Student: The target is nicotinamide-nucleotide amidase from Chryseobacterium. Its site spans a strand, the following loop and a helix near the C-terminus.

The target sequence: MELNNRLLNFINDMLTTEHETVSVAENITSGLLQFSFSQMRNASTIFKGGFTYANNGVHAPEIFNEQPDITGDSSDMPIAERMALNISRIFRSDWGIGVHGNLISDGLKTIHAHYCLSYRNEVVLSKTLELHPKTSAMSAQMYFTEFILGCLNCELKKLLVLK

The starting 88-residue minibinder: MYYVSVIFSKAEATKKDVKQMKEKAEEIIKKYRDEGKVIYMIENFNEEDGYGAMLQIVLELKEKFSDEKIEAIKKYPYVTRVSQVEEN

A model of the two together, with the target as the first chain:
């Protein structure tokens, strides 16, 4: 398994320079996102922690059931968005990453991963990724992880321009 | 039956990259048209430049692709993963 070192180095440098931190809640990627952060040069200062649960776990741990403090019907919020917001609150990080999906295909169904990036209690990106069910588990997990890190990279570049 | 998955991807993609991914996927589909058929195509991309982009095609084959054909597909621009599985 090979990680994209250029991507990891950029994320590390941006978070370090901006004095920002990240926390991760994931199931389908099975800890690979958290592992990717652990490989960064400044992991001890930028990565605050995370949570992993079973790939078929429709019932996320109760810590992700807490509703965000917003007006409206938060019962409609996708679980990946709740995960991102809640994990960043639990670990007091600037960024939260939530990933929820099902790696095991029911034959003809696609493999899905819904991911969310949050920044300081706001959802900044929330999308679903799909792969064909004949995709190996390893390829799916590596792809989803690299794609999500790429999205974080893009959001970090946007913040640099806006500052 | 044999299935070949070809994943085109780039971590920081522009609209030009996405267009080129689609063109290269069509080239592969055309080249191997007599050996198998495309049973699936998935796109994951953003409208804005700079995000990750992915295109997956899956070919259904009666006969397994040789290692030489697999390596040739891996050499196409943007191809990052190729796998072949047999379904019994």
């Amino acid at each position: 398994m090979e990680l994209n070192n250029r991507l990891l180095n950029f994320i590390n440098d941006m978070l370090t320079t901006e004095h920002e931190t990240v926390s991760v809640a994931e199931n389908i990627t099975s800890g690979l996102l958290q592992f990717s952060f652990s490989q960064m040069r400044n992991a001890s200062t930028i990565f605050k922690g995370g949570f992993t649960y079973a790939n078929n776990g429709v019932h996320a741990p109760e810590i992700f059931n807490e509703q965000p403090d917003i007006t409206g019907d938060s019962s409609d919020m996708p679980i990946a968005e709740r995960m991102a917001l809640n994990i960043s609150r639990i670990f007091r990080s600037d960024w939260g990453i939530g990933v929820h999906g099902n790696l095991i295909s029911d034959g003809l169904k696609t493999i899905h991963a819904h991911y969310c990036l949050s920044y300081r209690n706001e959802v900044v990106l929330s999308k679903t990724l799909e792969l064909h069910p004949k995709t190996s588990a390893m390829s799916a997990q590596m792809y989803f992880t690299e794609f999500i890190l790429g999205c974080l990279n893009c959001e970090l570049k946007k913040l640099l321009v806006l500052k | 039956m044999y299935y070949v998955s070809v994943i085109f991807s780039k971590a920081e993609a522009t609209k030009k990259d996405v267009k080129q991914m689609k063109e290269k996927a069509e080239e592969i589909i055309k080249k191997y048209r007599d050996e198998g058929k495309v049973i699936y195509m998935i796109e994951n991309f953003n409208e804005e430049d700079g995000y990750g982009a992915m295109l997956q095609i899956v070919l259904e084959l009666k006969e397994k692709f040789s290692d030489e054909k697999i390596e040739a597909i891996k050499k196409y621009p943007y191809v990052t993963r190729v796998s072949q599985v047999e379904e019994n």

Tutor: Every structure and outcome here is computed, not measured. Each step mutates the template, meaning the best binder so far, and is compared with it.

Student: The binder's Gln56, in strand 3, touches target Leu131 and hydrogen-bonds to Thr135 and the His132 backbone. Does Gln56Gly reduce affinity?

Tutor: Yes, predicted affinity decreases, so the template stays. No reliable bound arrangement emerges, which suggests those hydrogen bonds help anchor the binder.

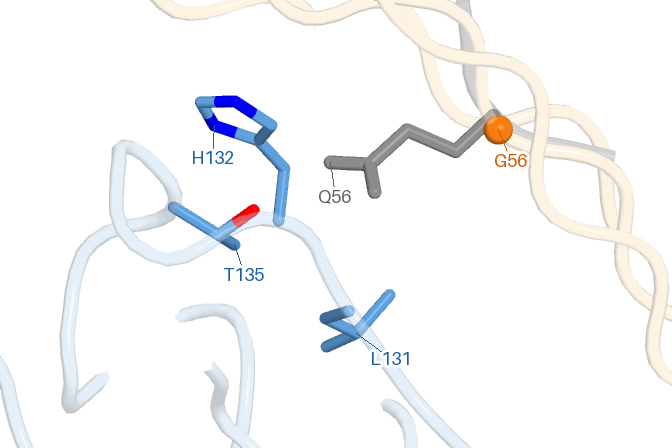
Gln56Gly, with the old side chain gray, the new orange, and target Leu131, His132 and Thr135 blue. Dashes in these pictures mark polar contacts in a single prediction; the text counts only contacts that most of the models share.

Student: In a binder loop, Glu48 salt-bridges target Lys158, while Tyr51 lies against Cys151 and Cys154 and hydrogen-bonds to Glu155 and Lys158. Does Glu48Tyr + Tyr51Met loosen the hold?

Tutor: No, the modelled hold is unaffected, and the template stays. Tyr48 finds no lasting partner, Met51 touches target Cys154, and binder Met54 reaches Phe147. The lost polar contacts seem dispensable.

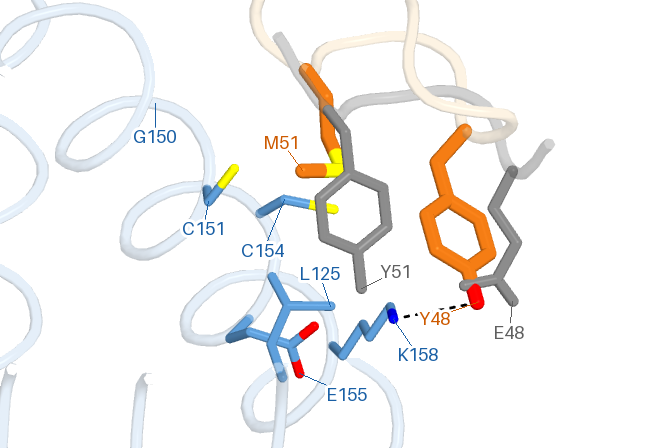
Glu48Tyr + Tyr51Met near target Cys151, Cys154, Glu155 and Lys158.

Student: Tyr51Lys replaces that same helix-contacting tyrosine alone. Does this variant hold on as well as before?

Tutor: Yes, just as well in the prediction, so Tyr51 remains. Lys51 sits near the target's like-charged Lys158, binder Glu48 loses its salt bridge, and binder Asn44 loses Tyr143 and Phe147. The contacts don't explain why this is tolerated.

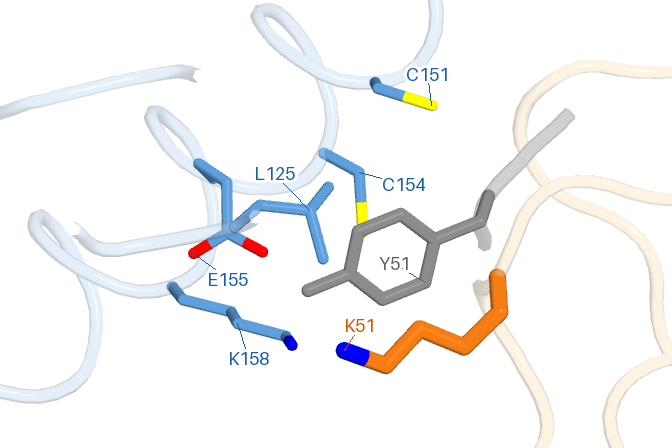
Tyr51Lys near target Cys154, Glu155 and Lys158.

Student: Next in the binder's loop, Gly52 only grazes target Phe147. Is binding better after Gly52Pro, or not?

Tutor: Predicted binding is far better, and this becomes the template. Pro52 nestles against target Phe147, Gly150 and Cys151, while binder Met54 also meets Phe147. Proline probably covers a nonpolar patch that glycine leaves bare.

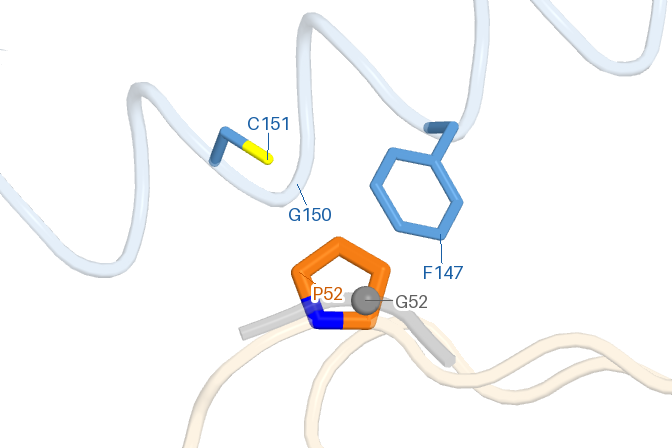
Gly52Pro beside target Phe147, Gly150 and Cys151.

Student: The binder's loop residue Glu12 hydrogen-bonds to target Asn153 and salt-bridges Lys157. Is the Glu12Lys variant a poorer binder?

Tutor: Yes, it is predicted to be poorer, so Glu12 stays. Lys12 lies near target Lys157, likely turning attraction into repulsion, and binder Tyr51 loses its packing against Lys158.

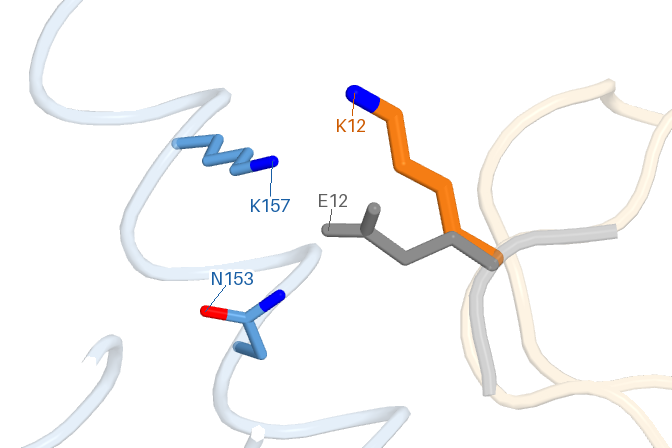
Glu12Lys near target Asn153 and Lys157.

Student: Binder Pro52 covers target Phe147, Gly150 and Cys151. Does Pro52Glu weaken or strengthen the association?

Tutor: It weakens the computed association, and proline stays. Glu52 keeps only the Phe147 contact, and its charge probably suits this nonpolar patch poorly.

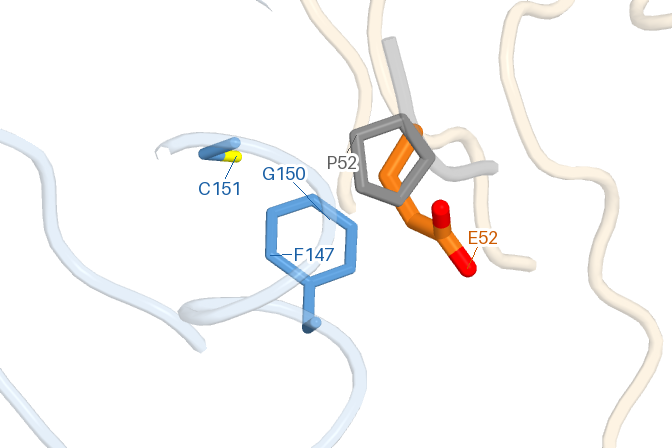
Pro52Glu beside target Phe147, Gly150 and Cys151.

Student: Ala72, in the binder's second helix, makes no persistent target contact. Does Ala72Asp reduce affinity?

Tutor: No, predicted affinity seems steady, and the template is unchanged. Asp72 finds no partner either, presumably being too far away to matter.

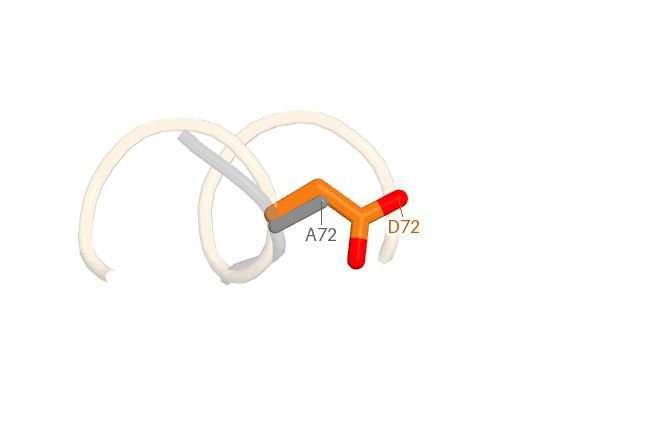
Ala72Asp, with no target residue close enough to draw.

Student: Back to binder Gln56, which touches target Leu131 and bonds to His132 and Thr135. Does Gln56Glu reduce the hold?

Tutor: No, the modelled hold becomes firmer, giving a new template. Glu56 keeps those contacts and also presses against His132. Binder Ser5 now touches target Thr135, and binder Ser83 hydrogen-bonds to the Ser136 backbone. A carboxylate may accept hydrogen bonds more strongly here while preserving the reach that glycine lacks.

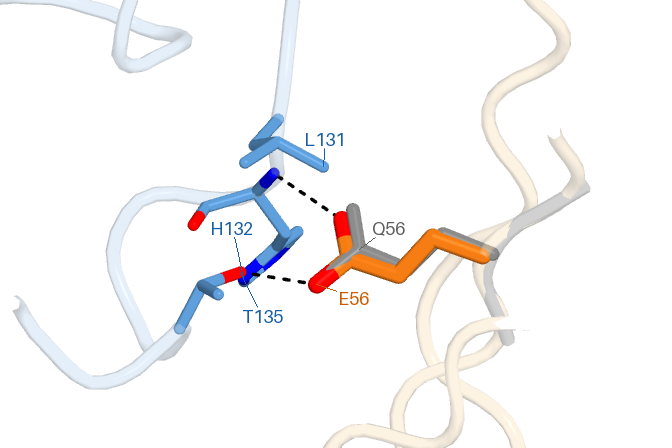
Gln56Glu beside target Leu131, His132 and Thr135.

Student: Ala53, in binder strand 3, just brushes target Phe147. Is binding better after Ala53Leu?

Tutor: Not better; predicted binding is unchanged, so alanine stays. Leu53 still hardly reaches Phe147, so its bulk seems to add little. Binder Val85 gains contact with target Ser136, while binder Ile42 loses His132.

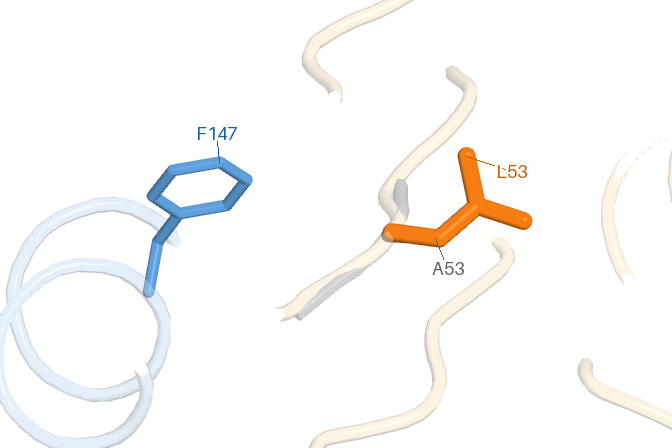
Ala53Leu near target Phe147.

Student: Tyr40, in binder strand 2, rests on target His132. Is the Tyr40Gly variant a poorer binder than the template?

Tutor: No, it is predicted to be better, and it becomes the template. Gly40 scarcely meets His132, binder Val85 shifts from target Lys134 to Ser136, and binder Met54 loses Phe147. Removing the ring may let the sheet settle differently, though the contacts offer no clear explanation.

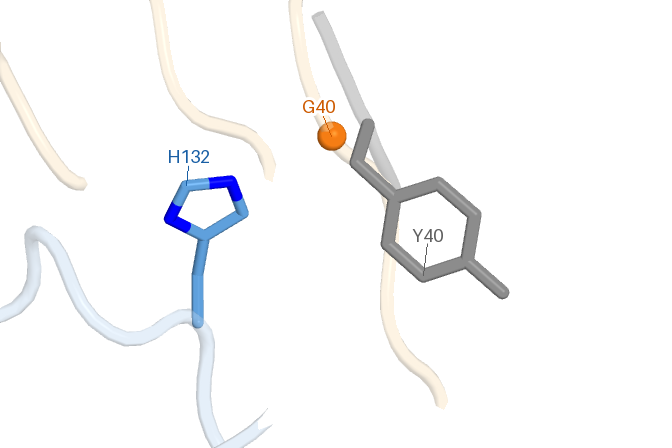
Tyr40Gly near target His132.

Student: Glu87, in binder strand 4, lies against target Lys134 and salt-bridges it. Does Glu87Asp weaken or strengthen the association?

Tutor: Neither, by the prediction, so Glu87 remains. The shorter Asp87 loses the packing but keeps the salt bridge, suggesting that length matters little here.

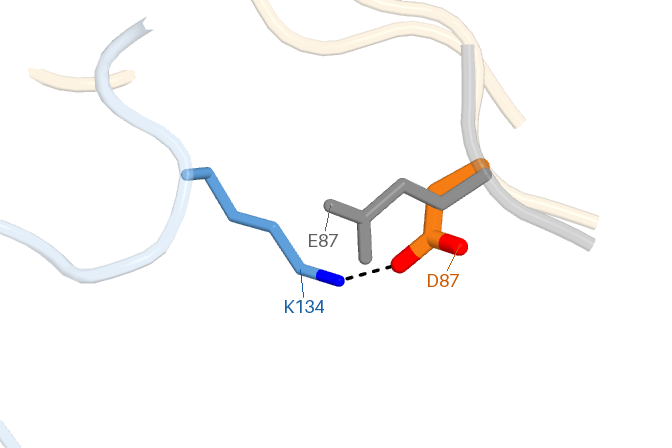
Glu87Asp beside target Lys134.

Student: The binder's loop residue Phe45 has no stable target contact, while Met54, in strand 3, touches target Leu131 and Tyr143. Does Phe45Gly + Met54Gly reduce affinity?

Tutor: No, computed affinity increases, and both mutations enter the template. Gly45 skims target Phe147, and Gly54 skims Tyr143 and Phe147. Binder Ile7 now packs against Leu131, and binder Asn44 against Tyr143. Less bulk may let these neighbours approach, but neither mutation can be credited separately.

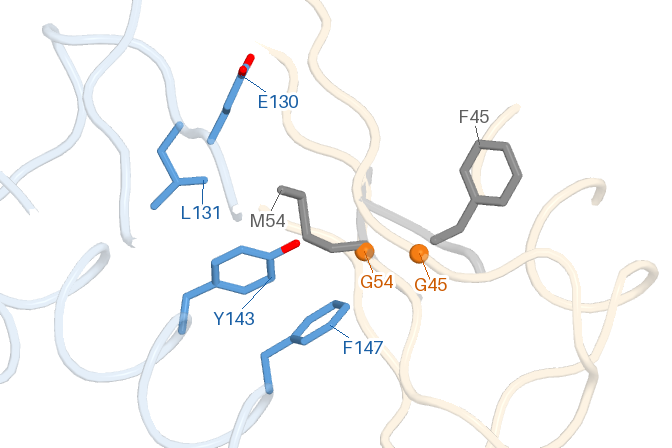
Phe45Gly + Met54Gly near target Leu131, Tyr143 and Phe147.

Student: Ile39, in binder strand 2, leans on target His132. Does the Ile39Thr variant still hold on as well?

Tutor: Yes, it is expected to hold just as well, and the template stays. Thr39 nearly loses His132, while binder Val85 regains target Lys134. The isoleucine's contact appears to contribute little.

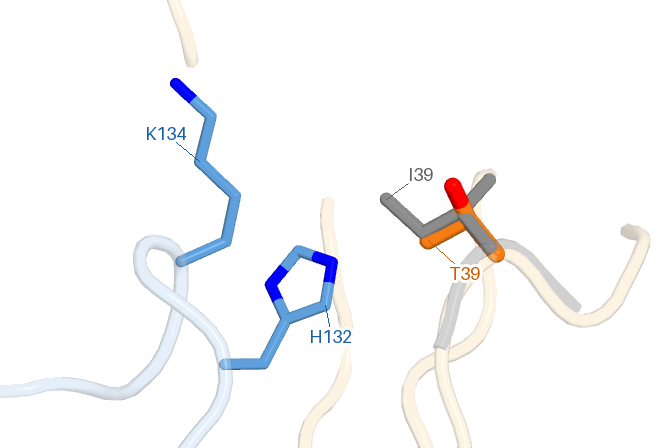
Ile39Thr near target His132 and Lys134.

Student: Returning to binder Pro52, on target Phe147, Gly150 and Cys151, is binding better after Pro52Val, or not?

Tutor: Not better; modelled binding is unchanged, so proline remains. Val52 covers the same patch, suggesting that compact nonpolar bulk matters more than proline's rigidity. Binder Glu12 adds packing against target Lys157, and binder Tyr51 loses its hydrogen bond to Lys158.

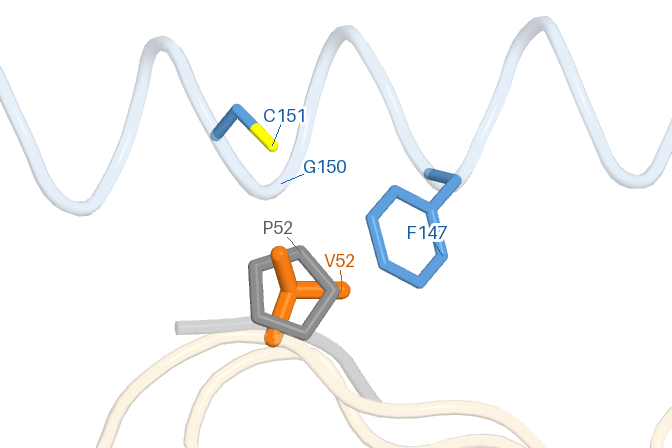
Pro52Val beside target Phe147, Gly150 and Cys151.

Student: In binder strand 2, Ile42 touches target Thr110, Glu130, Leu131 and His132. Its neighbour Asn44 contacts target Leu129, Tyr143 and Phe147, hydrogen-bonding to Tyr143 and the Glu130 backbone. Does Ile42Thr + Asn44Trp make a poorer binder?

Tutor: Yes, a poorer one in the prediction, so neither is kept. Thr42 has no lasting contact. Trp44 lies against target Leu129, Glu130, Leu131 and Tyr143 and keeps the backbone bond, but loses Phe147 and the Tyr143 hydrogen bond. Binder Tyr51 also loses Cys151. Lost isoleucine packing, tryptophan's bulk, or both could be responsible.

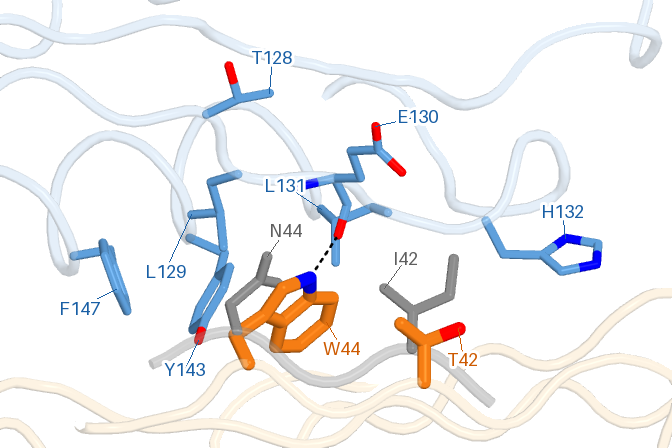
Ile42Thr + Asn44Trp near target Leu129, Glu130, Leu131, His132, Tyr143 and Phe147.

Student: Binder Ile39 touches target His132, and binder Tyr51 spans Cys151, Cys154, Glu155 and Lys158. Does Ile39Ala + Tyr51Glu weaken or strengthen the association?

Tutor: It is predicted to do neither, and the template stays. Ala39 and Glu51 only graze target His132 and Cys154, respectively. Binder Glu12 loses its bond to Asn153 and binder Glu48 its salt bridge, while binder Val85 regains Lys134. Both mutated positions again seem tolerant.

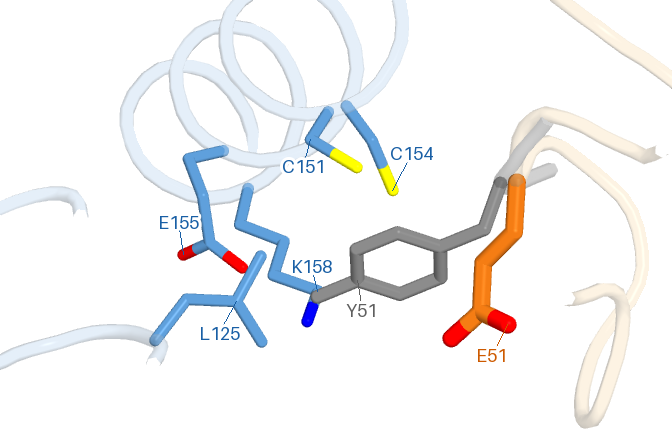
Tyr51Glu near target Cys151, Cys154, Glu155 and Lys158.

Student: Which design ranks best overall?

Tutor: The one carrying Tyr40Gly + Phe45Gly + Gly52Pro + Met54Gly + Gln56Glu. It is predicted to bind far better than the start, with a confidently modelled interface.

Its sequence: MYYVSVIFSKAEATKKDVKQMKEKAEEIIKKYRDEGKVIGMIENGNEEDGYPAGLEIVLELKEKFSDEKIEAIKKYPYVTRVSQVEEN

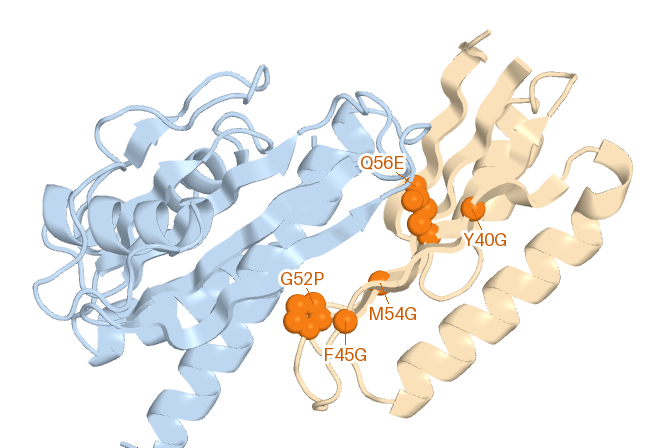
The whole final complex, with the target pale blue, the binder pale orange, and side chains that differ from the start as orange spheres.

Student: What does this target want from a binder?

Tutor: The predictions favor a compact nonpolar residue, proline or valine, at binder position 52, against target Phe147, Gly150 and Cys151. At 56 they favor a hydrogen-bonding side chain, glutamate over glutamine, reaching target His132 and Thr135, and at 12 an acid facing target Lys157. They also favor keeping binder Ile42 and Asn44 together along the target's strand, with glycine at 40 and, as a pair, at 45 and 54.

Binder positions 39, 48, 51, 53, 72 and 87 tolerate the substitutions tried, even where contacts disappear. The predictions disfavor glycine at 56, glycine or glutamate at 52, lysine at 12, and threonine at 42 combined with tryptophan at 44.